The target was an HAD-superfamily hydrolase, subfamily IA, variant 1, from Halobacteria.

Target sequence: MIDDVSAVVYDLDGTLVNLVVNWKQVARDVADVLSDHGVDASGADLWAMLDLADEANARGAVESVIGDHECLGARRSKRLPHADELLRRDVPVGVCSLNCEASCHVSLETHGLADAVDAVVGRDSVPTRKPDPEPLRATLRTLGIDGPALFIGDSPRDELTAERAGVAFEYV

Starting nanobody, numbered sequentially along the chain: QVQLQESGGGLVQPGGSLRLSCAASGDTFILDAVGWYRQSPGKQRELVATITTGGRTEHVYSVKGRFTISRENAKNAWYLQMNSLKPEDTGVYYCHAEIFNSGHSWGQGTQVTVSS

This is the structural model for those sequences.
């Protein structure tokens, strides 16, 4: 049990809440936005479409579409048991998520967690994404913590992020 | 929800080879990094190999040079070629996928037994 830490960071989707997002529809909507900017995204996945959006100066429009879907999914999300554990923490708490920052805030507000969370890093908060260690490092910097931290998540991607950042990890 | 199906496990003599396959199916999914994990008798599940959509691979040291992970993005499938198998490679092998955006899924596992 890793309970003697100076901060705790949680993943969002699959850890604190279950978001309700139809990612196939997101991909269709993003492809439509790219088409409006003259970009053919046939065969590309959403990560590749984000790269294409950057190249075409359409990242803002694409992120707006994805973010709208994620915020809607956050309003419809289901609370998970670790949300109660978060509320019982007596150290600074952060959220580090692949979802956009706005949807993280909507999820936290929807489930009464927002006042208990001191830092939020989403997909659009930093230039890189998990399993790169920077999103987790940025979360900890915002929390202002010089001591040991714990990252709690539900996937090997989160575990690898913590390993690369030199941070202890616990599965939900 | 994404469902993963392993195939290719079985019994093989030391020094032999097996090829594991994983296929992803379901609705509303886009794969990110995929991989293979194994659970040996009496041990925790451990990473064997991963591969990103762009083809970057990582392998655990004990299998480096003997196992090769590969993937077919268009088919949502990935493979583990296992050569020069040793008794310590015995275990249940699970395929795993990270799913855009924050999801993931595990297969049900396939048994690999390396024994005379």
């Amino acid at each position: 049990m890793i309970d003697d830490v100076s901060a705790v960071v949680y993943d969002l989707d699959g850890t604190l809440v279950n978001l309700v997002v139809n990612w196939k529809q997101v991909a269709r909507d993003v492809a439509d936005v790219l088409s409006d900017h003259g970009v053919d995204a046939s065969g590309a996945d959403l990560w590749a479409m984000l790269d294409l959006a950057d190249e075409a100066n359409a990242r803002g429009a694409v992120e707006s579409v994805i973010g709208d879907h994620e915020c809607l999914g956050a309003r419809r999300s289901k609370r998970l048991p670790h949300a109660d554990e978060l509320l019982r923490r007596d150290v600074p708490v952060g959220v580090c998520s692949l979802n956009c920052e706005a949807s993280c805030h909507v999820s936290l507000e929807t489930h009464g967690l927002a006042d208990a969370v001191d830092a939020v890093v989403g997909r659009d908060s930093v230039p890189t994404r998990k399993p790169d260690p920077e999103p987790l490092r940025a979360t900890l910097r915002t929390l202002g913590i010089d001591g040991p931290a714990l990252f709690i998540g539900d996937s090997p991607r989160d575990e690898l992020t913590a390993e690369r950042a030199g941070v202890a990890f616990e599965y939900v | 929800q994404v469902q993963l199906q392993e195939s290719g496990g079985g019994l093989v003599q030391p020094g032999g080879s097996l090829r594991l396959s994983c296929a992803a199916s379901g609705d509303t999914f886009i794969l990110d990094a995929v991989g293979w994990y194994r659970q040996s008798p009496g041990k925790q599940r451990e990473l064997v190999a991963t591969i990103t959509t762009g083809g970057r691979t990582e392998h655990v040291y004990s299998v480096k040079g003997r196992f090769t992970i590969s993937r077919e993005n268009a088919k949502n499938a990935w493979y583990l070629q296992m050569n020069s198998l040793k008794p310590e490679d015995t275990g249940v092998y699970y395929c795993h996928a990270e799913i855009f955006n924050s999801g993931h899924s595990w297969g049900q596992g396939t048994q690999v037994t390396v024994s005379s």

All structures and binding effects described here came from computational prediction; none was measured.

The first mutant changed aspartate 27 to glutamate in CDR1, and predicted affinity stayed about level. Asp27 had only grazed the target's Lys24, and the longer acid found no stable partner. An extra methylene at this edge of the interface apparently offered little, and the starting design remained the running best.

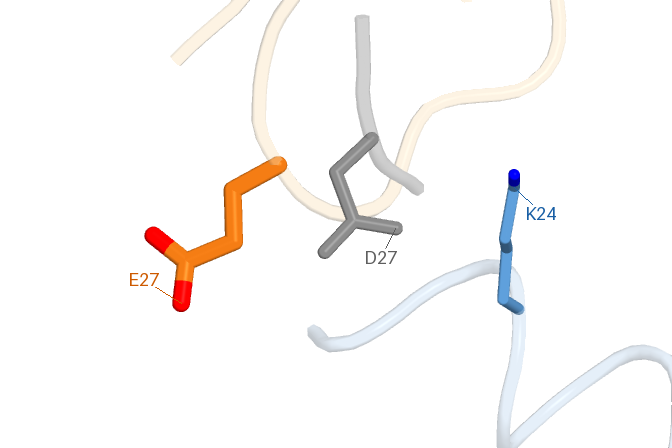
Aspartate 27 to glutamate beside the target's Lys24, with the old side chain in gray, the new one in orange and target residues in blue. Only one of the repeated predictions is pictured each time, with dashes for its possible hydrogen bonds; only those that persist from model to model count as bonds in the text.

Isoleucine 30 to lysine in CDR1, glutamate 58 to threonine in CDR2 and histidine 104 to leucine in CDR3 together ranked lower. Ile30 and Glu58 had been marginal contacts, but His104 had rested on the target's Asp154 and Ser155 and hydrogen-bonded to the Asp154 backbone, a bond that a leucine side chain cannot make. The mutant could not be placed reliably, leaving the responsible mutation uncertain.

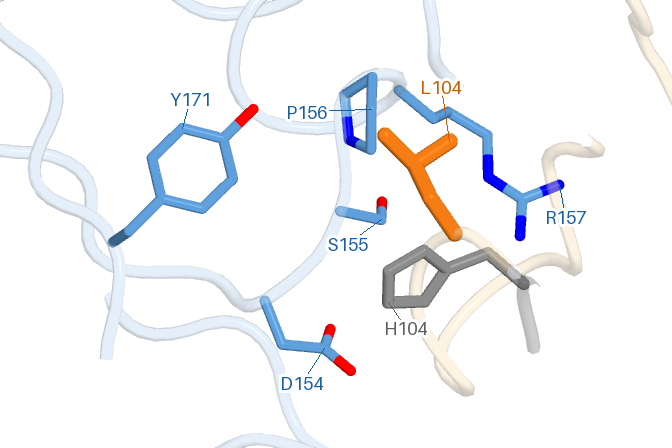
Histidine 104 to leucine, laid onto the earlier design's pose, near the target's Asp154, Ser155, Pro156 and Arg157.

With glutamate 98 to tryptophan in CDR3, predicted affinity fell sharply. Glu98 had lain against the target's Arg157, forming a salt bridge with its side chain and a hydrogen bond with its backbone. No dependable complex emerged, probably because a bulky, neutral indole was a poor substitute for that carboxylate.

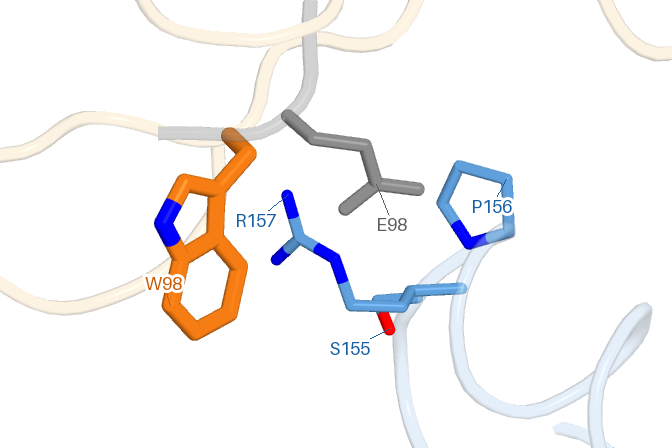
Glutamate 98 to tryptophan beside the target's Ser155, Pro156 and Arg157.

Aspartate 32 to tyrosine in CDR1, glutamate 58 to glutamine in CDR2 and serine 102 to threonine in CDR3 were jointly predicted to be tolerated. Tyr32 gave up the aspartate's contacts with the target's Trp47 and Arg157, and Gln58 stayed peripheral. Thr102 kept the hydroxyl's hydrogen bond to the target's Asp13 and now leaned on Trp23. The pose shifted, adding hydrophobic contacts that may have offset the polar losses, and the running best was unchanged.

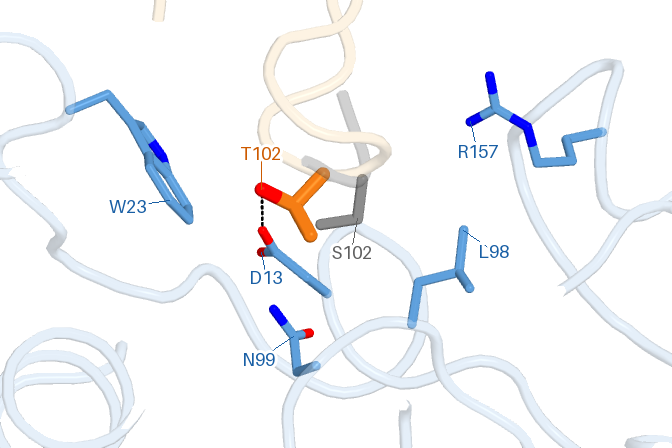
Serine 102 to threonine among the target's Asp13, Trp23, Leu98, Asn99 and Arg157.

Serine 102 to aspartate ranked higher and became the running best. Where the serine had hydrogen-bonded to the target's Asp13, the carboxylate formed a salt bridge with Lys130 and hydrogen bonds with Ser97 and the Leu98 backbone. These partners seemingly outweighed the repulsion expected from the target's nearby Asp11 and Asp158. The binder's Phe29 also settled against the target helix carrying Trp23, Lys24 and Ala27.

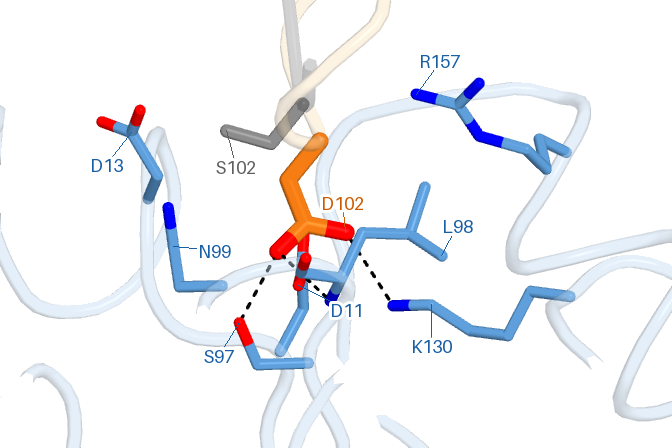
Serine 102 to aspartate among the target's Asp11, Asp13, Ser97, Leu98 and Lys130.

After phenylalanine 100 to tyrosine in CDR3, the modelled interaction was about as strong as before. Both rings sat against a hydrophobic patch formed by the target's helical residues Trp23, Leu46, Trp47, Leu50 and Ile66. The new hydroxyl reached its Glu63 and Arg123, but the binder's Asp32 and Glu58 lost polar contacts, perhaps cancelling the gain. The running best kept phenylalanine.

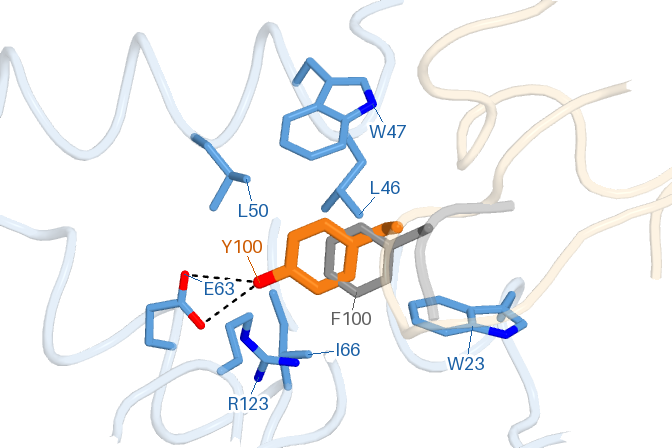
Phenylalanine 100 to tyrosine among the target's Trp23, Leu46, Trp47, Leu50, Glu63, Ile66 and Arg123.

The next mutant combined phenylalanine 29 to glycine in CDR1 with isoleucine 99 to leucine and phenylalanine 100 to proline in CDR3, and was predicted to bind much worse. It had no credible binding mode. Ile99 had contributed a backbone hydrogen bond to the target's Arg157, which leucine could in principle retain. The likelier trouble was removing both aromatic rings from around the target's Trp23, though neither loss was tested alone.

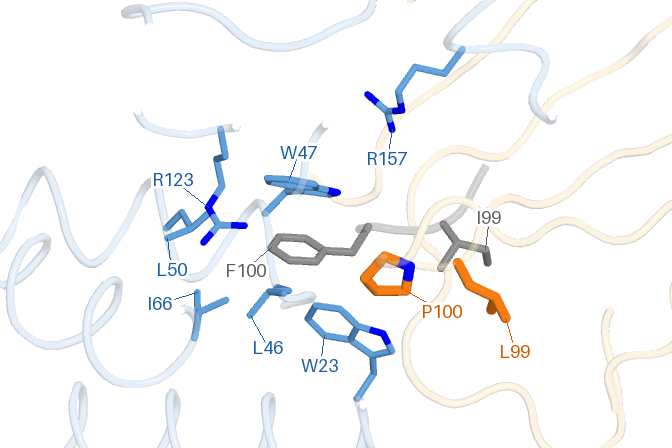
Phenylalanine 100 to proline and isoleucine 99 to leucine near the target's Trp23, Leu46, Trp47 and Arg157.

Aspartate 32 to tyrosine, threonine 53 to tyrosine in CDR2 and isoleucine 99 to aspartate ranked far lower, with no trustworthy complex. Asp32 had engaged the target's Trp47 and Arg157, while Thr53 had only brushed Asp45. Since Tyr32 had been tolerated in other company, suspicion fell more on the ring at 53 or the charge replacing hydrophobic Ile99.

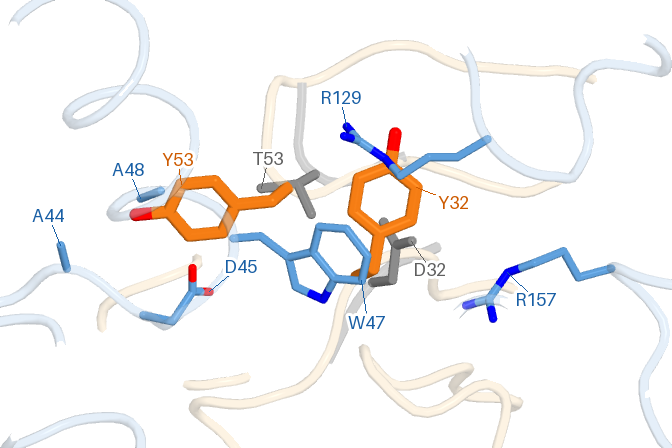
Aspartate 32 to tyrosine and threonine 53 to tyrosine near the target's Asp45, Trp47, Arg129 and Arg157.

Leucine 31 to threonine in CDR1, isoleucine 99 to aspartate and phenylalanine 100 to isoleucine were predicted to be severely damaging, and the binder's position was unresolved. Leu31 had scarcely reached the target's Asp45, whereas Phe100 had covered the hydrophobic patch, which a smaller, branched side chain might fill poorly. Asp99 was shared with the previous mutant and was an equally plausible cause.

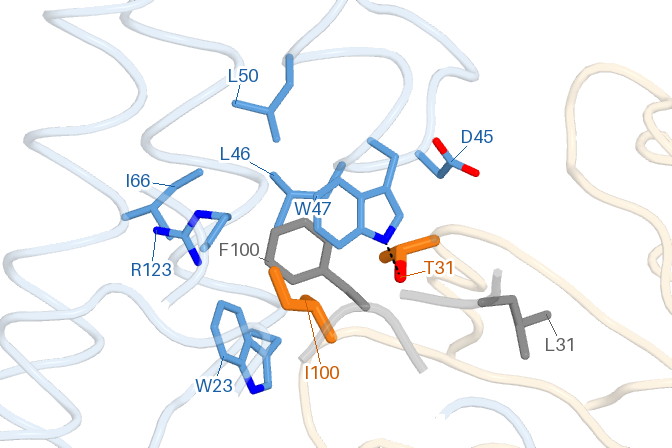
Phenylalanine 100 to isoleucine and leucine 31 to threonine near the target's Trp23, Asp45, Leu46, Trp47 and Ile66.

With leucine 31 to isoleucine, threonine 53 to arginine and phenylalanine 100 to tyrosine, predicted affinity rose substantially, and all were carried forward. Arg53 lay against the target's Trp47, where the short threonine had made no contact; guanidinium groups pair well with aromatic faces. The backbones of the binder's Ile30 and Ile31 gained hydrogen bonds to the same tryptophan, although Asp32 lost its polar contacts. Tyr100 kept the hydrophobic packing. Because it had been neutral alone, the gain probably involved Arg53, Ile31 or the combination.

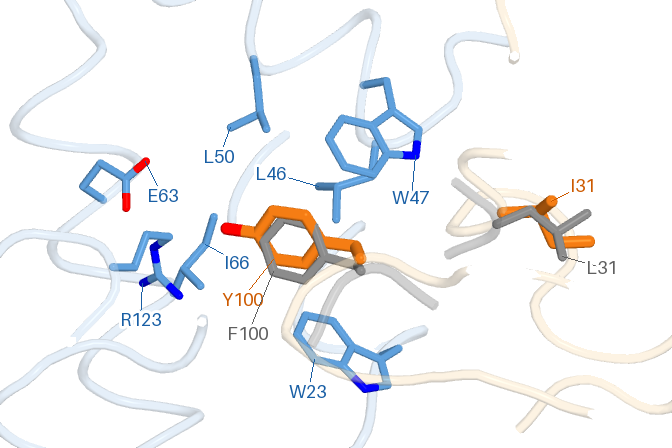
Phenylalanine 100 to tyrosine and leucine 31 to isoleucine near the target's Trp23, Leu46, Trp47, Leu50 and Ile66.

Glycine 26 to phenylalanine and isoleucine 30 to lysine in CDR1, with glycine 103 to alanine in CDR3, ranked far lower and gave no reliable pose. Gly26 had been at the fringe near the target's Lys24, and the Gly103 backbone had bonded to Arg157. Ile30 had by now nestled against the target's Trp23 and Leu46, a surface that seemed ill suited to lysine's charge, but any of the mutations could have contributed.

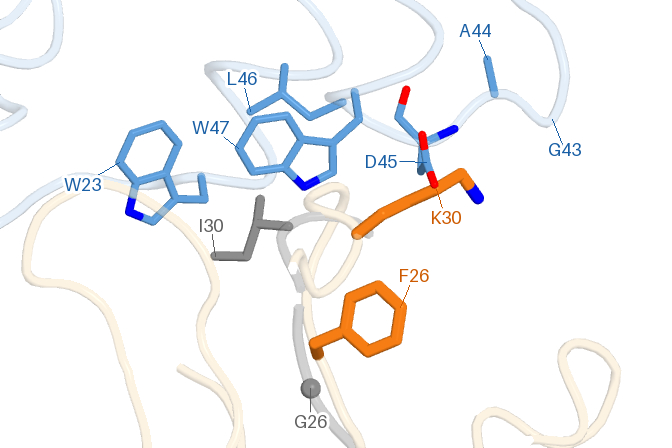
Isoleucine 30 to lysine and glycine 26 to phenylalanine, laid onto the earlier design's pose, near the target's Trp23, Asp45, Leu46 and Trp47.

Glycine 103 to alanine on its own made the modelled interaction much weaker. The backbone hydrogen bond to the target's Arg157 disappeared, and the methyl group offered only a glancing contact with Asp13. Losing that bond without compensation was the likely cost, and this mutation alone might have accounted for the preceding result.

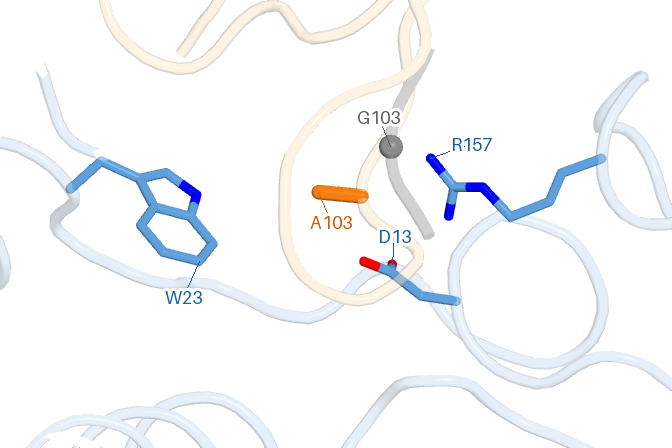
Glycine 103 to alanine near the target's Asp13, Trp23 and Arg157.

Isoleucine 99 to leucine by itself was predicted to be advantageous and joined the running best. Both residues made the same backbone hydrogen bond to the target's Arg157, so the benefit appeared indirect. The binder's Asp32 and Glu98 regained contacts with that arginine, while its Ile30 and Asn101 lost hydrogen bonds. Moving the branch point away from the backbone may have let CDR3 settle differently.

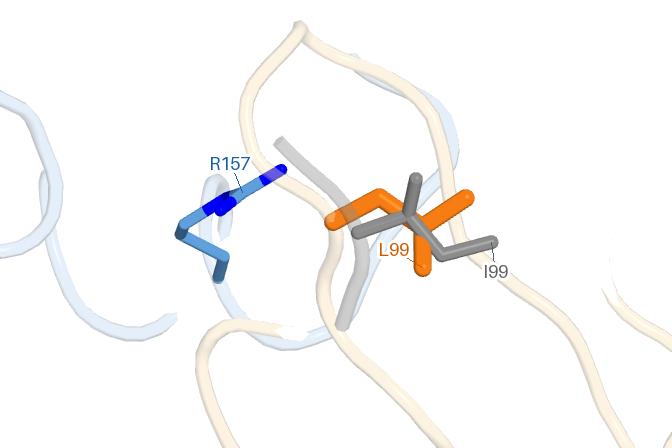
Isoleucine 99 to leucine beside the target's Arg157.

Aspartate 32 to glutamate left the ranking essentially unchanged and was not adopted. The longer acid retained the contacts with the target's Trp47 and Arg157 and added a salt bridge to Arg129. Meanwhile the binder's Glu98 lost its hydrogen bond to the Arg157 backbone, so the extra ion pair may have been merely an exchange.

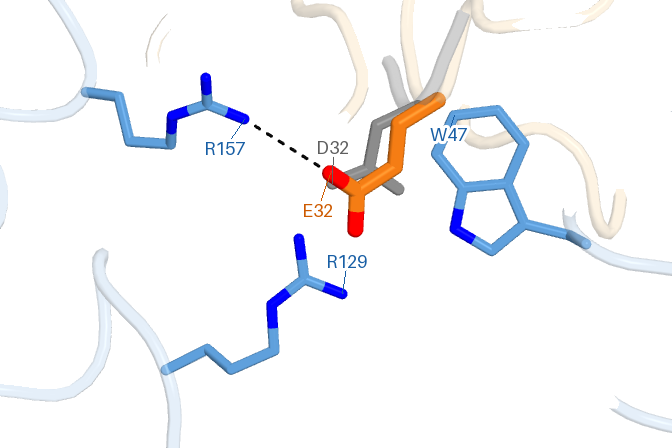
Aspartate 32 to glutamate among the target's Trp47, Arg129 and Arg157.

When aspartate 32 to glutamate was combined with leucine 99 to tryptophan and aspartate 102 to threonine, predicted affinity dropped steeply and no convincing complex formed. Glu32 had been harmless alone, which pointed toward CDR3. Threonine could not reproduce the salt bridge from Asp102 to the target's Lys130, and tryptophan may have crowded the loop where it met Arg157.

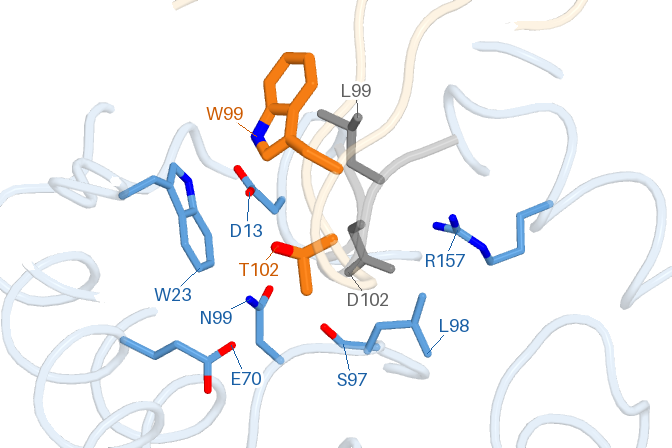
Aspartate 102 to threonine and leucine 99 to tryptophan near the target's Asp13, Trp23, Ser97, Leu98 and Arg157.

Arginine 53 to serine was predicted to bind far worse. The short side chain only skimmed the target's Asp45 and Trp47, and the binder's Ile30 slipped off Leu46. This single mutation showed that Arg53 mattered in the running best, presumably by covering Trp47 and helping to hold CDR1 in place.

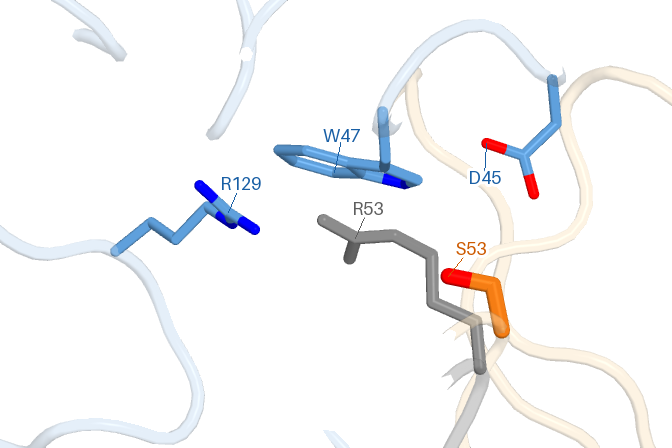
Arginine 53 to serine near the target's Asp45, Trp47 and Arg129.

Glycine 26 to tyrosine, isoleucine 30 to leucine and glutamate 98 to leucine together ranked far lower. Tyr26 found no lasting contact, and Leu30 preserved the packing against the target's Trp23 and Leu46. Leu98 of the binder still touched the target's Arg157, but without a salt bridge or hydrogen bond. Given the earlier result with tryptophan there, the missing charge was the most plausible explanation.

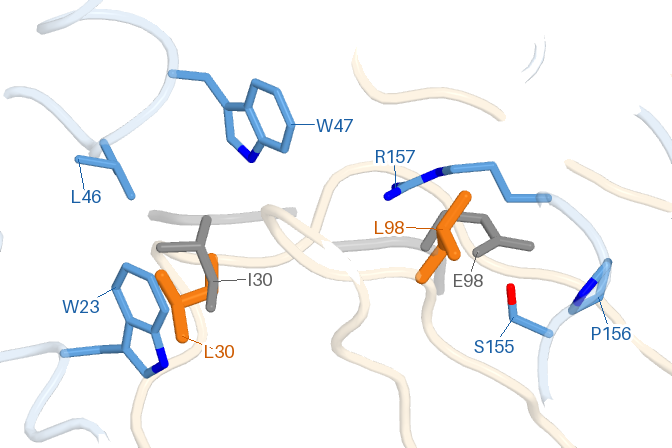
Isoleucine 30 to leucine and glutamate 98 to leucine near the target's Trp23, Leu46, Trp47 and Arg157.

Glutamate 98 to aspartate, asparagine 101 to serine and glycine 103 to lysine, all in CDR3, strengthened the modelled interaction and became the running best. Asp98 kept the salt bridge to the target's Arg157, although Asp32 lost its own. Ser101 stayed against the target's Trp23 and added hydrogen bonds to its Glu70 and Asn99. Unlike alanine, Lys103 preserved the backbone bond to Arg157, and it also reached the target's Asp13 for a salt bridge and the Leu19 backbone for a hydrogen bond. Glycine was therefore not essential, though the gain could not be assigned to any one mutation.

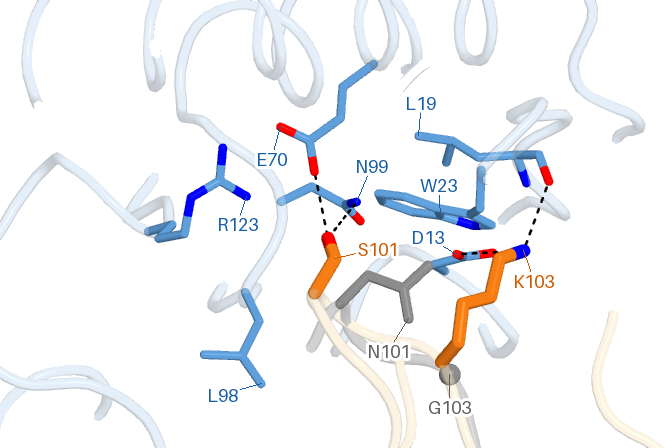
Asparagine 101 to serine and glycine 103 to lysine near the target's Asp13, Leu19, Trp23, Glu70 and Asn99.

That mutant was the best overall, ranking far above the start with a confidently predicted interface. It carried Ile31, Arg53, Asp98, Leu99, Tyr100, Ser101, Asp102 and Lys103.

Final sequence: QVQLQESGGGLVQPGGSLRLSCAASGDTFIIDAVGWYRQSPGKQRELVATITRGGRTEHVYSVKGRFTISRENAKNAWYLQMNSLKPEDTGVYYCHADLYSDKHSWGQGTQVTVSS

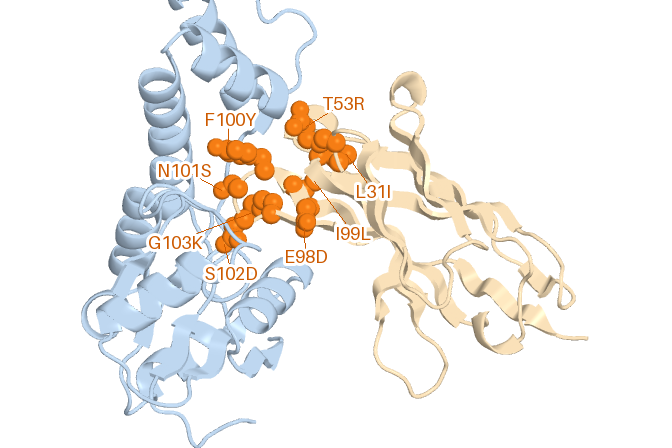
The whole final complex, with the target in pale blue, the binder in pale orange and side chains that differ from the start as orange spheres.

The predictions favored a binder that covered the target's hydrophobic patch around Trp23, Leu46 and Trp47 with an aromatic ring at position 100, supported by Phe29 and an aliphatic residue at 30. They also favored arginine at 53, which in the final model lay on Trp47 and paired with the target's Asp45.

On the polar side, they favored an acid at binder position 98 facing the target's Arg157, leucine at 99, and a CDR3 backbone able to hydrogen-bond to that arginine. Aspartate at 102 suited the target's Lys130 and Ser97, while serine at 101 and lysine at 103, tested only together with Asp98, complemented its Glu70 and Asp13. The binder's His104 met the target's Asp154, and framework Tyr37 and Trp106 rested on Pro156, though their individual contributions were not established.

Binder positions 27 and 32 appeared more forgiving. The clearest things to avoid were tryptophan at 98, serine in place of Arg53 and alanine at 103. Leucine at 98, lysine at 30, aromatics at 26, aspartate or tryptophan at 99 and loss of the ring at 100 also accompanied weaker predicted binding, but only in combination with other mutations.